# Side-chain variants of a minibinder against Shewanella ArsC

The target was ArsC from Shewanella, an enzyme that reduces arsenate to arsenite. Its site combined a leucine-rich helix end and loop with a more polar stretch nearby and a helix bearing charged side chains.

Target sequence: MAAIEQYVELTPDFNVLFLCTHNACRSILAEAIARQLALGLPLTFMSAGSAPSGKVHPMTLKHLQQHGYSTAGLHSKSWEALADFSPDLVITVCDSAAGETCPLWLGNTPKLHWGLPDPSQLNVEDQDVLFFKIIRLLEGRIGALLRVDLKAEPRVLSAALQQIVLAHPLVD

The starting binder was a helical protein of 64 residues: SPDEELMRRAEELVREGDDEPLFEHAKELRKRLNEVGEGTRRARAFAAAIRFLYRGETDRLLRQ

Predicted complex (target, then binder):
């Protein structure tokens, strides 16, 4: 038991990067939710932008707090500021189906697309409904991600990750 | 204990398969997680219970 626990503590975490353009809303939501859901697991979650706004949107912080998630340490940042963070998986969260251009991750890291609508452009009443839907969707997808055998062979891993998107669509 | 009952209820809800009671129970677990603080052993246990609830939902959706 003690030797096994010591060995596990020396094993590096599995690193996940949530990526969007501005790193002010959707990717921040994903980071905050994933951090809480993954407490006690050997995974690390970060978010970044290819052209970060430099500030987390106030409504993002509001909705996280309203849904019981910590906002400590959240900030808008460039993927270049995460030079020491070597992601094992990159998840883009821009809304490519609505025509939004997604950042291109240029490394060989496996990539997954979790397209999300941008709630920050709506009036307050419509924002509340969409934020709730997005948060619920992220909880389901991240919960499923945390069950995947991340040490599986690449083809098995890729197939498992694709099943998450299929099982948890954005519903209206 | 109340915490043990909360964890046991999570197992029952996954077996029953109803989404709305599952999501309501996850909210209760998160409230208690925040009350005990993220740096505690109990917070990790609550997080594990929440993960267990979402595991049941995914399994059902994939079987369809």
């Amino acid at each position: 038991m003690a030797a096994i626990e010591q060995y596990v503590e020396l094993t590096p975490d599995f690193n996940v990067l949530f990526l969007c353009t501005h790193n002010a809303c959707r990717s921040i939501l994903a980071e905050a939710i994933a951090r809480q859901l993954a407490l006690g697991l050997p995974l690390t979650f970060m978010s970044a932008g290819s052209a970060p706004s430099g500030k987390v949107h106030p409504m993002t912080l509001k909705h996280l707090q309203q849904h019981g998630y910590s906002t400590a340490g959240l900030h808008s940042k460039s993927w270049e500021a995460l030079a020491d963070f070597s992601p094992d998986l990159v998840i883009t969260v821009c809304d490519s189906a609505a025509g939004e251009t997604c950042p291109l991750w240029l490394g060989n890291t496996p990539k997954l697309h979790w397209g999300l609508p941008d709630p920050s452009q709506l009036n307050v009443e419509d924002q509340d409904v969409l934020f709730f839907k997005i948060i619920r969707l992220l909880e389901g997808r991240i919960g499923a991600l945390l069950r995947v055998d991340l040490k599986a062979e690449p083809r098995v891993l890729s197939a498992a990750l694709q099943q998450i998107v299929l099982a948890h669509p954005l519903v209206d | 204990s109340p915490d043990e009952e909360l964890m046991r209820r999570a197992e029952e809800l996954v077996r029953e398969g109803d989404d709305e009671p599952l999501f309501e129970h996850a909210k209760e677990l998160r409230k208690r997680l925040n009350e005990v603080g993220e740096g505690t052993r109990r917070a990790r246990a609550f997080a594990a219970a929440i993960r267990f609830l979402y595991r049941g939902e995914t399994d059902r959706l994939l079987r369809q």

The binder's second and third helices faced the target's Gln36 to Leu41, the loop around Gly68, and the charged Arg136, Glu139 and Arg147. All structures and binding outcomes here are predictions, with no measured affinities behind them. Each mutant was built on and compared with the incumbent, the best design up to that point.

## 1. R55A

R55A greatly improved predicted binding and gave the new incumbent. The binder's Arg55, on helix 3, had lain against the target's Arg147, putting two positive charges together. Alanine kept the packing, and its backbone hydrogen-bonded to Arg147. Relief of repulsion was the likely benefit.

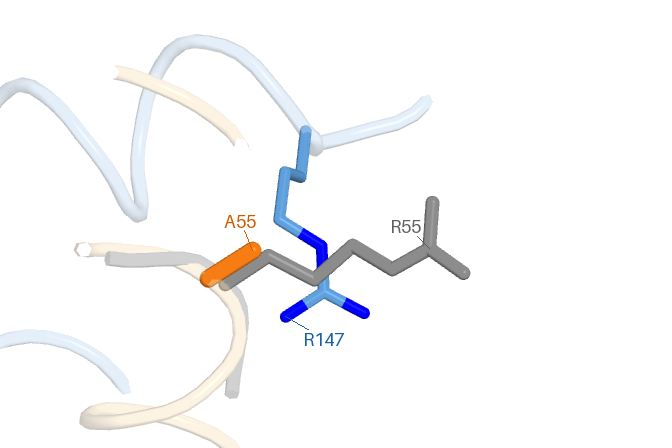
R55A beside the target's Arg147, with the old side chain gray, the new one orange and target residues blue. In every panel, a dashed line is a polar contact in that particular model; the text follows the consensus of the predictions, so the two can differ.

## 2. K27Y

With K27Y, predicted binding was essentially unchanged, and the incumbent stayed. The lysine on helix 2 had no steady partner, whereas tyrosine rested on the target's His67. Elsewhere, the binder's Glu57 lost touch with the target's His168.

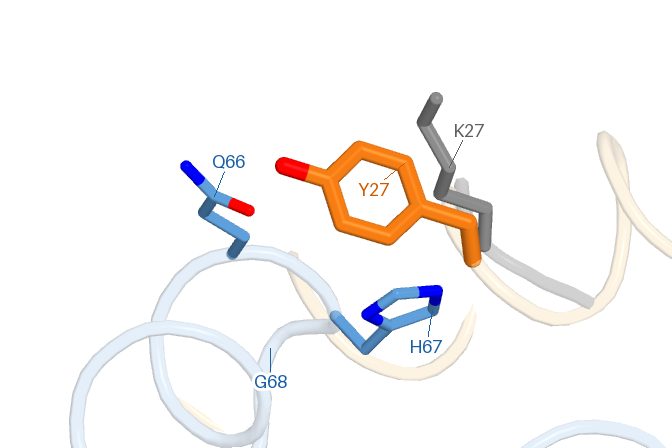
K27Y with the target's Gln66, His67 and Gly68.

## 3. L33I+E38D

L33I+E38D was superior by the score, and both edits were carried forward. On helix 2, isoleucine kept leucine's contact with the target's Gln36 but not with Leu39, while the shortened loop acid still met Leu39. The binder's Lys27 also gained contact with the target's His67. These small shifts did not clearly explain the gain.

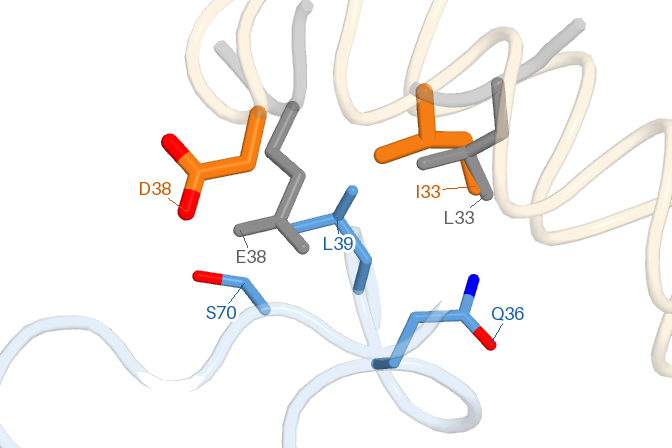
L33I+E38D with the target's Gln36, Leu39 and Ser70.

## 4. K27Y+D38L+R51V

The predicted effect of K27Y+D38L+R51V was strongly negative, and the mutant was dropped. It could not be placed reliably on ArsC. The binder's Arg51, on helix 3, had hydrogen-bonded to the target backbone at Leu37 and Leu39, which a valine side chain cannot do. That made R51V a suspect, although this mutant could not separate the three edits.

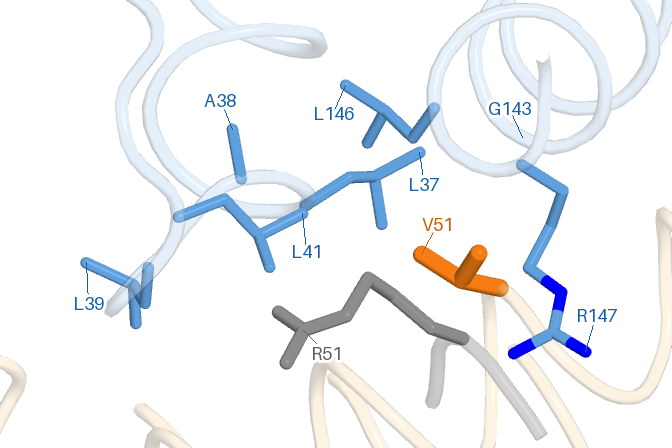
R51V among the target's Leu37, Leu39, Leu41 and Leu146.

## 5. K27Y+D38E

K27Y+D38E left predicted binding about level and was not kept. Tyrosine preserved lysine's contact with the target's His67 but gave up a hydrogen bond to the Gln66 backbone, and either acid reached Leu39. This sequence differed from mutant 2 only by L33I, which suggested that isoleucine had supplied the gain in mutant 3.

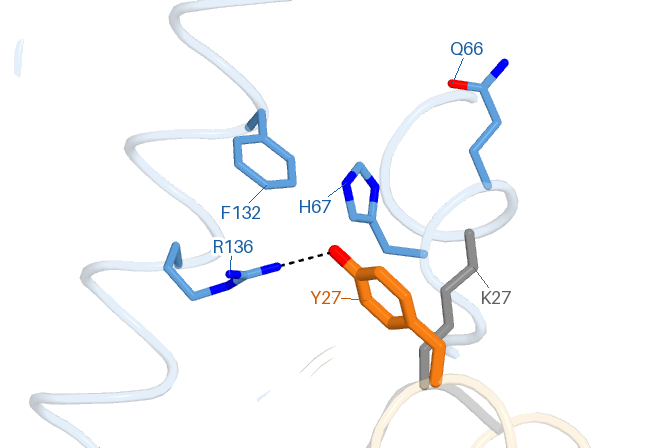
K27Y near the target's Gln66, His67, Phe132 and Arg136.

## 6. I50L

I50L was predicted to destabilize the complex severely, so the incumbent stood. The binder's Ile50, on helix 3, had sat against the target's Leu37, and with leucine no dependable binding mode emerged. The two side chains have the same size but branch differently, so shape probably mattered here.

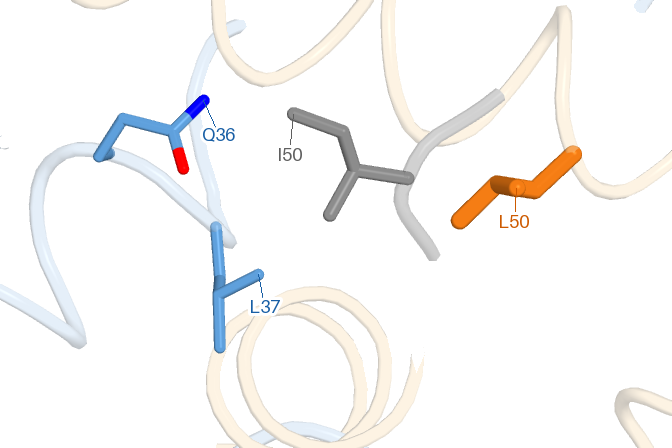
I50L, overlaid on the incumbent's pose, with the target's Gln36 and Leu37.

## 7. N34T+D38W+Y54H

N34T+D38W+Y54H was far inferior by the score and was discarded. Its position on the target was uncertain. The binder's Asn34 had hydrogen-bonded to the target's Gly68 backbone, while its Tyr54 had covered the target's Leu37 and bonded to Glu139. The shorter replacements may have fallen short of these partners, or tryptophan may have crowded the target's Leu39.

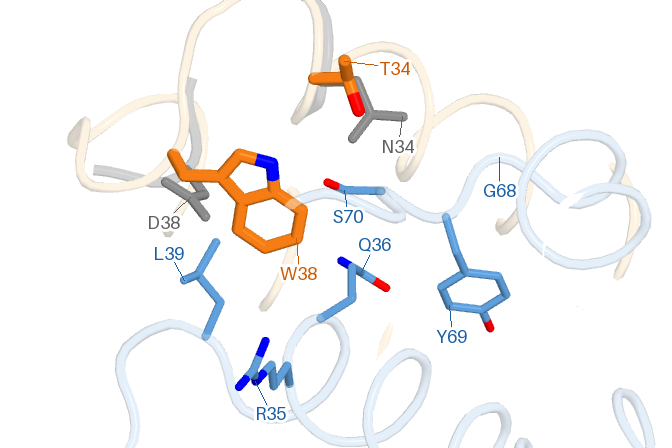
D38W and N34T, overlaid on the incumbent's pose, near the target's Gln36, Leu39 and Gly68.

## 8. R51V

R51V alone sharply reduced predicted binding and was rejected. No convincing complex remained. Besides its hydrogen bonds to the backbone, the arginine had lain against the target's Leu37, Leu41 and Leu146. Valine presumably lacked both the reach and the donor groups, and this edit sufficed to account for mutant 4.

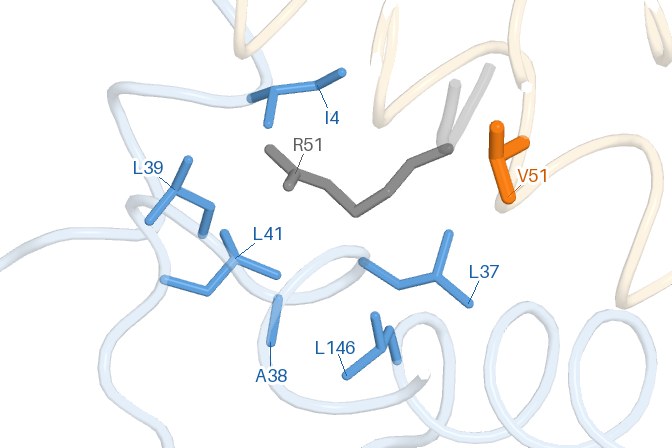
R51V, overlaid on the incumbent's pose, with the target's Leu37, Leu39, Leu41 and Leu146.

## 9. L6A+K27Y+D38E

L6A+K27Y+D38E was predicted to stabilize the complex and became the incumbent. Tyrosine replaced lysine's bond to the target's Gln66 with packing across His67 and Gly68, and the restored glutamate still touched Leu39. Only L6A distinguished this sequence from mutant 5, so it appeared to make the difference. Neither leucine nor alanine at that helix 1 position had a steady target contact, so any effect was probably indirect, perhaps through the packing of the binder's helices.

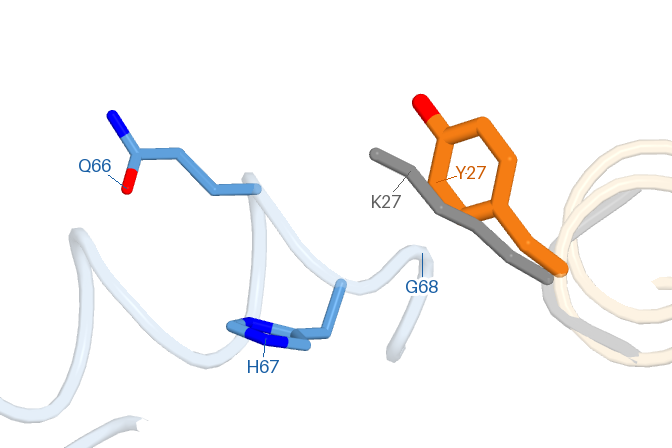
K27Y against the target's Gln66, His67 and Gly68.

## 10. Y27A+R30E

Predicted binding fell steeply with Y27A+R30E, and the incumbent held. The mutant had no reliable placement. The binder's Arg30, on helix 2, had formed a salt bridge with the target's Glu139 and hydrogen bonds to Tyr69 and the His67 backbone. Glutamate would probably repel Glu139, though the loss of the tyrosine ring may also have contributed.

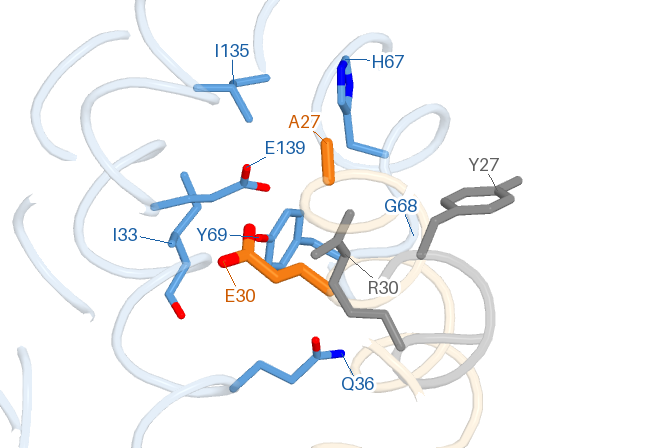
Y27A+R30E, overlaid on the incumbent's pose, with the target's His67, Tyr69 and Glu139.

## 11. E38N+R51V+Y54L

E38N+R51V+Y54L had a large negative predicted effect and was set aside. Again no trustworthy complex was modelled. R51V had already been that damaging alone, so the cost of removing the tyrosine's bond to the target's Glu139, or of changing the loop residue beside Leu39, could not be read.

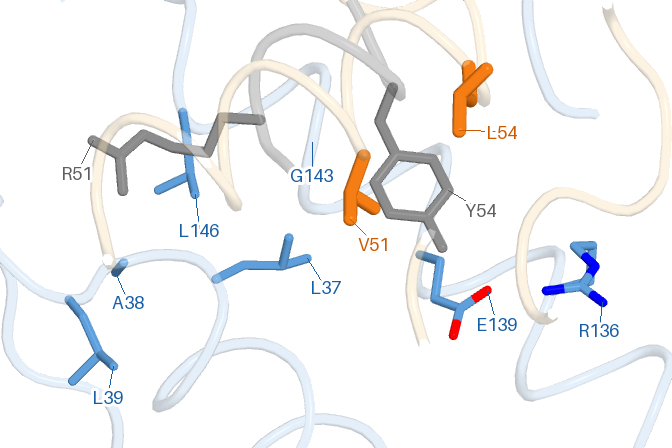
R51V and Y54L, overlaid on the incumbent's pose, with the target's Leu37, Leu39 and Glu139.

## 12. R30A+R51K

R30A+R51K scored far below the incumbent. No clear binding mode survived. Alanine could not bridge to the target's Glu139. Lysine kept its charge, but its single amino group may have been a poor substitute for a guanidinium spanning the target's Leu37 and Leu39 carbonyls. Either edit could have been responsible.

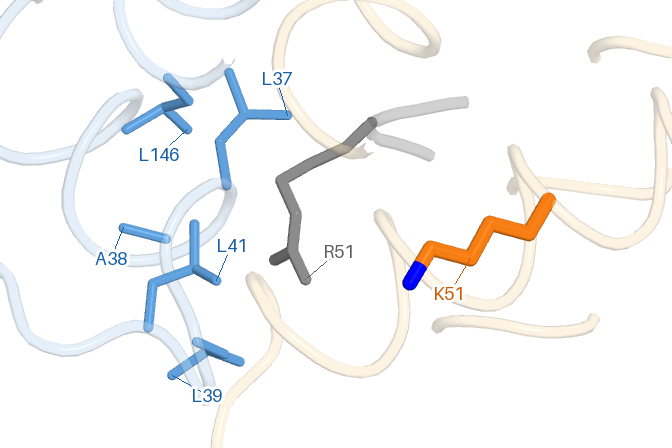
R51K, overlaid on the incumbent's pose, with the target's Leu37, Leu39 and Leu146.

## 13. F23H+Y27H+I33T

F23H+Y27H+I33T greatly reduced predicted binding and was not retained. The histidines stayed against the target's Arg136 and His67, respectively, and even added hydrogen bonds. Threonine, however, only grazed the target's Gln36 and Leu39, both of which isoleucine contacted in the incumbent. The new polar bonds apparently did not repay the loss of nonpolar surface along helix 2.

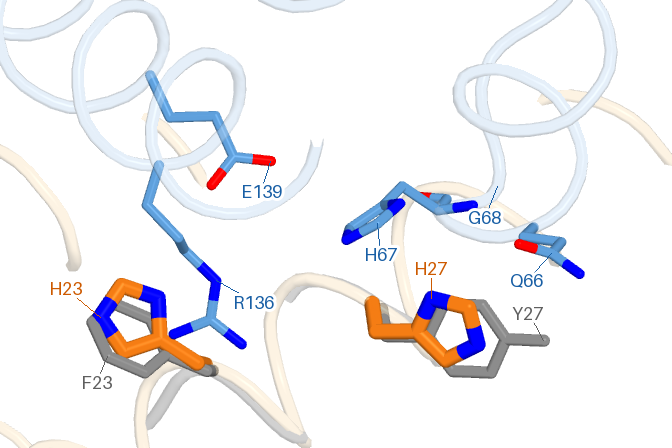
F23H and Y27H with the target's His67, Gly68 and Arg136.

## 14. N34L+T58V+D59E

By the score, N34L+T58V+D59E was inferior, leaving the incumbent in place. Leucine exchanged asparagine's hydrogen bonds to the target's Gln36 and Gly68 for packing against Gly68 and Ser70. Valine touched the target's His168 without threonine's hydrogen bond, and glutamate lost aspartate's salt bridge to Arg147. The binder's Ala55 also lost its backbone bond to that arginine. Together, these polar losses plausibly explained the decline.

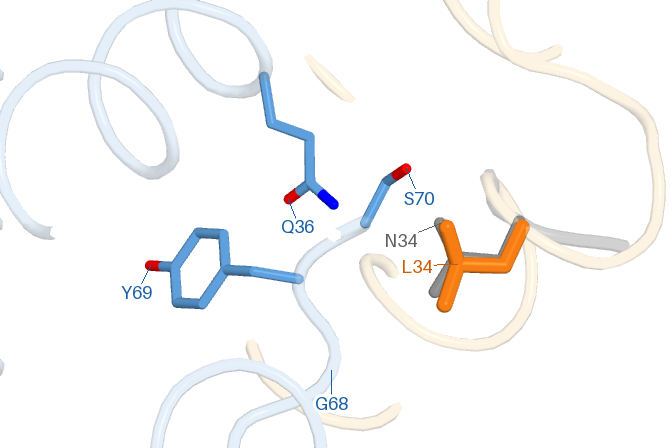
N34L with the target's Gln36, Gly68, Tyr69 and Ser70.

## 15. R30Q+R51K+E57D

R30Q+R51K+E57D was predicted to be strongly destabilizing and went no further. The binder could not be positioned with confidence. Its Glu57 had no steady contact in the incumbent, so the arginine edits were the likelier causes. Glutamine can donate hydrogen bonds but has no charge to pair with the target's Glu139.

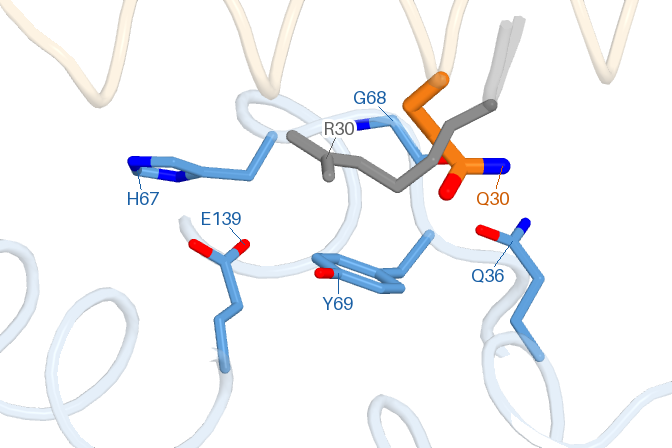
R30Q, overlaid on the incumbent's pose, with the target's Gln36, Tyr69 and Glu139.

## 16. E38V

The predicted effect of E38V was roughly neutral, and glutamate stayed. Valine leaned on the target's Leu39 as glutamate had, although the binder's Asn34 lost its bond to the target's Gln36. This loop position seemed not to need a charge.

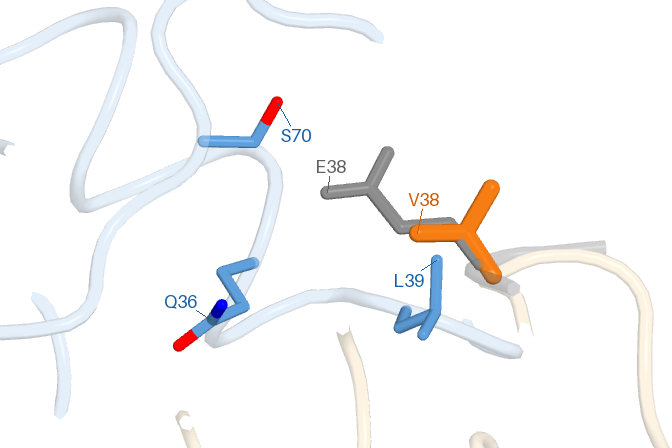
E38V with the target's Gln36, Leu39 and Ser70.

## 17. R30L+A55E

With R30L+A55E, predicted binding was much reduced, and neither edit was kept. No credible complex was obtained. Leucine could not reproduce arginine's polar bonds to the target's Tyr69 and Glu139. Glutamate might have attracted the target's Arg147, against which alanine had rested, but its own effect was not isolated.

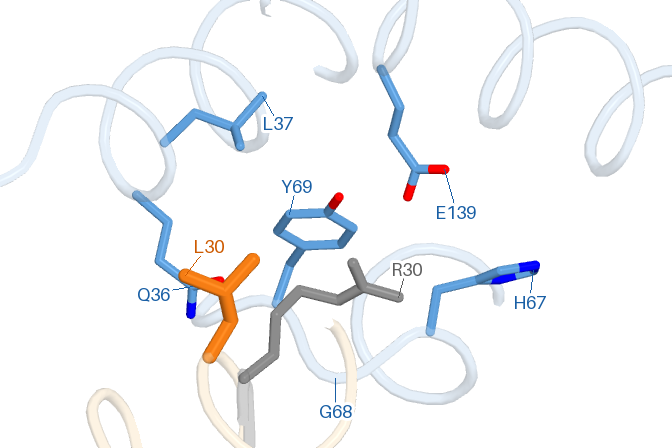
R30L, overlaid on the incumbent's pose, with the target's Gln36, Tyr69 and Glu139.

## The final design and what the target favored

The best design was mutant 9, which carried L6A+K27Y+L33I+R55A and was far superior to the start in predicted binding.

Final sequence: SPDEEAMRRAEELVREGDDEPLFEHAYELRKRINEVGEGTRRARAFAAAIRFLYAGETDRLLRQ

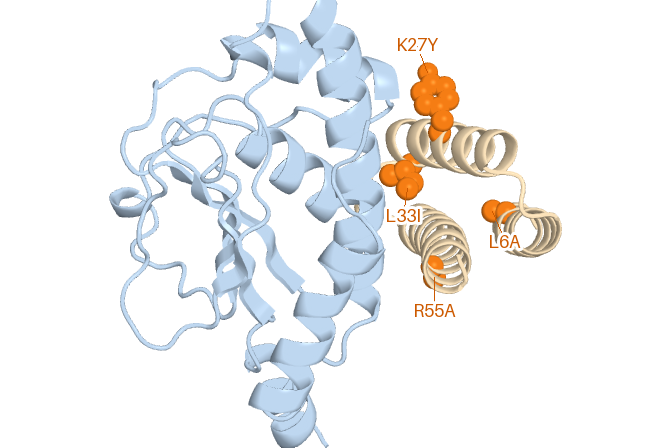
The final complex, with the target pale blue, the binder pale orange and the side chains that differ from the start as orange spheres.

The predictions favored a binder with Arg51 reaching the target backbone at Leu37 and Leu39, and Ile50 fitted against Leu37. Single edits at both positions were very costly. They also favored the binder's Arg30 opposite the target's Glu139, the hydrogen bonds of its Asn34, Tyr54 and Thr58, and the salt bridge of its Asp59, although that evidence came only from combined edits.

Along the binder's helix 2, the favored surface was largely nonpolar, with Phe23, Tyr27 and Ile33, though lysine served about as well at 27. Binder position 55 did best with a small neutral residue, alanine appeared helpful at 6, and position 38 accepted glutamate, aspartate or valine. The predictions argued against placing positive charge beside the target's Arg147, trading nonpolar packing for small polar groups, and assuming that a similar side chain could replace a closely fitted one.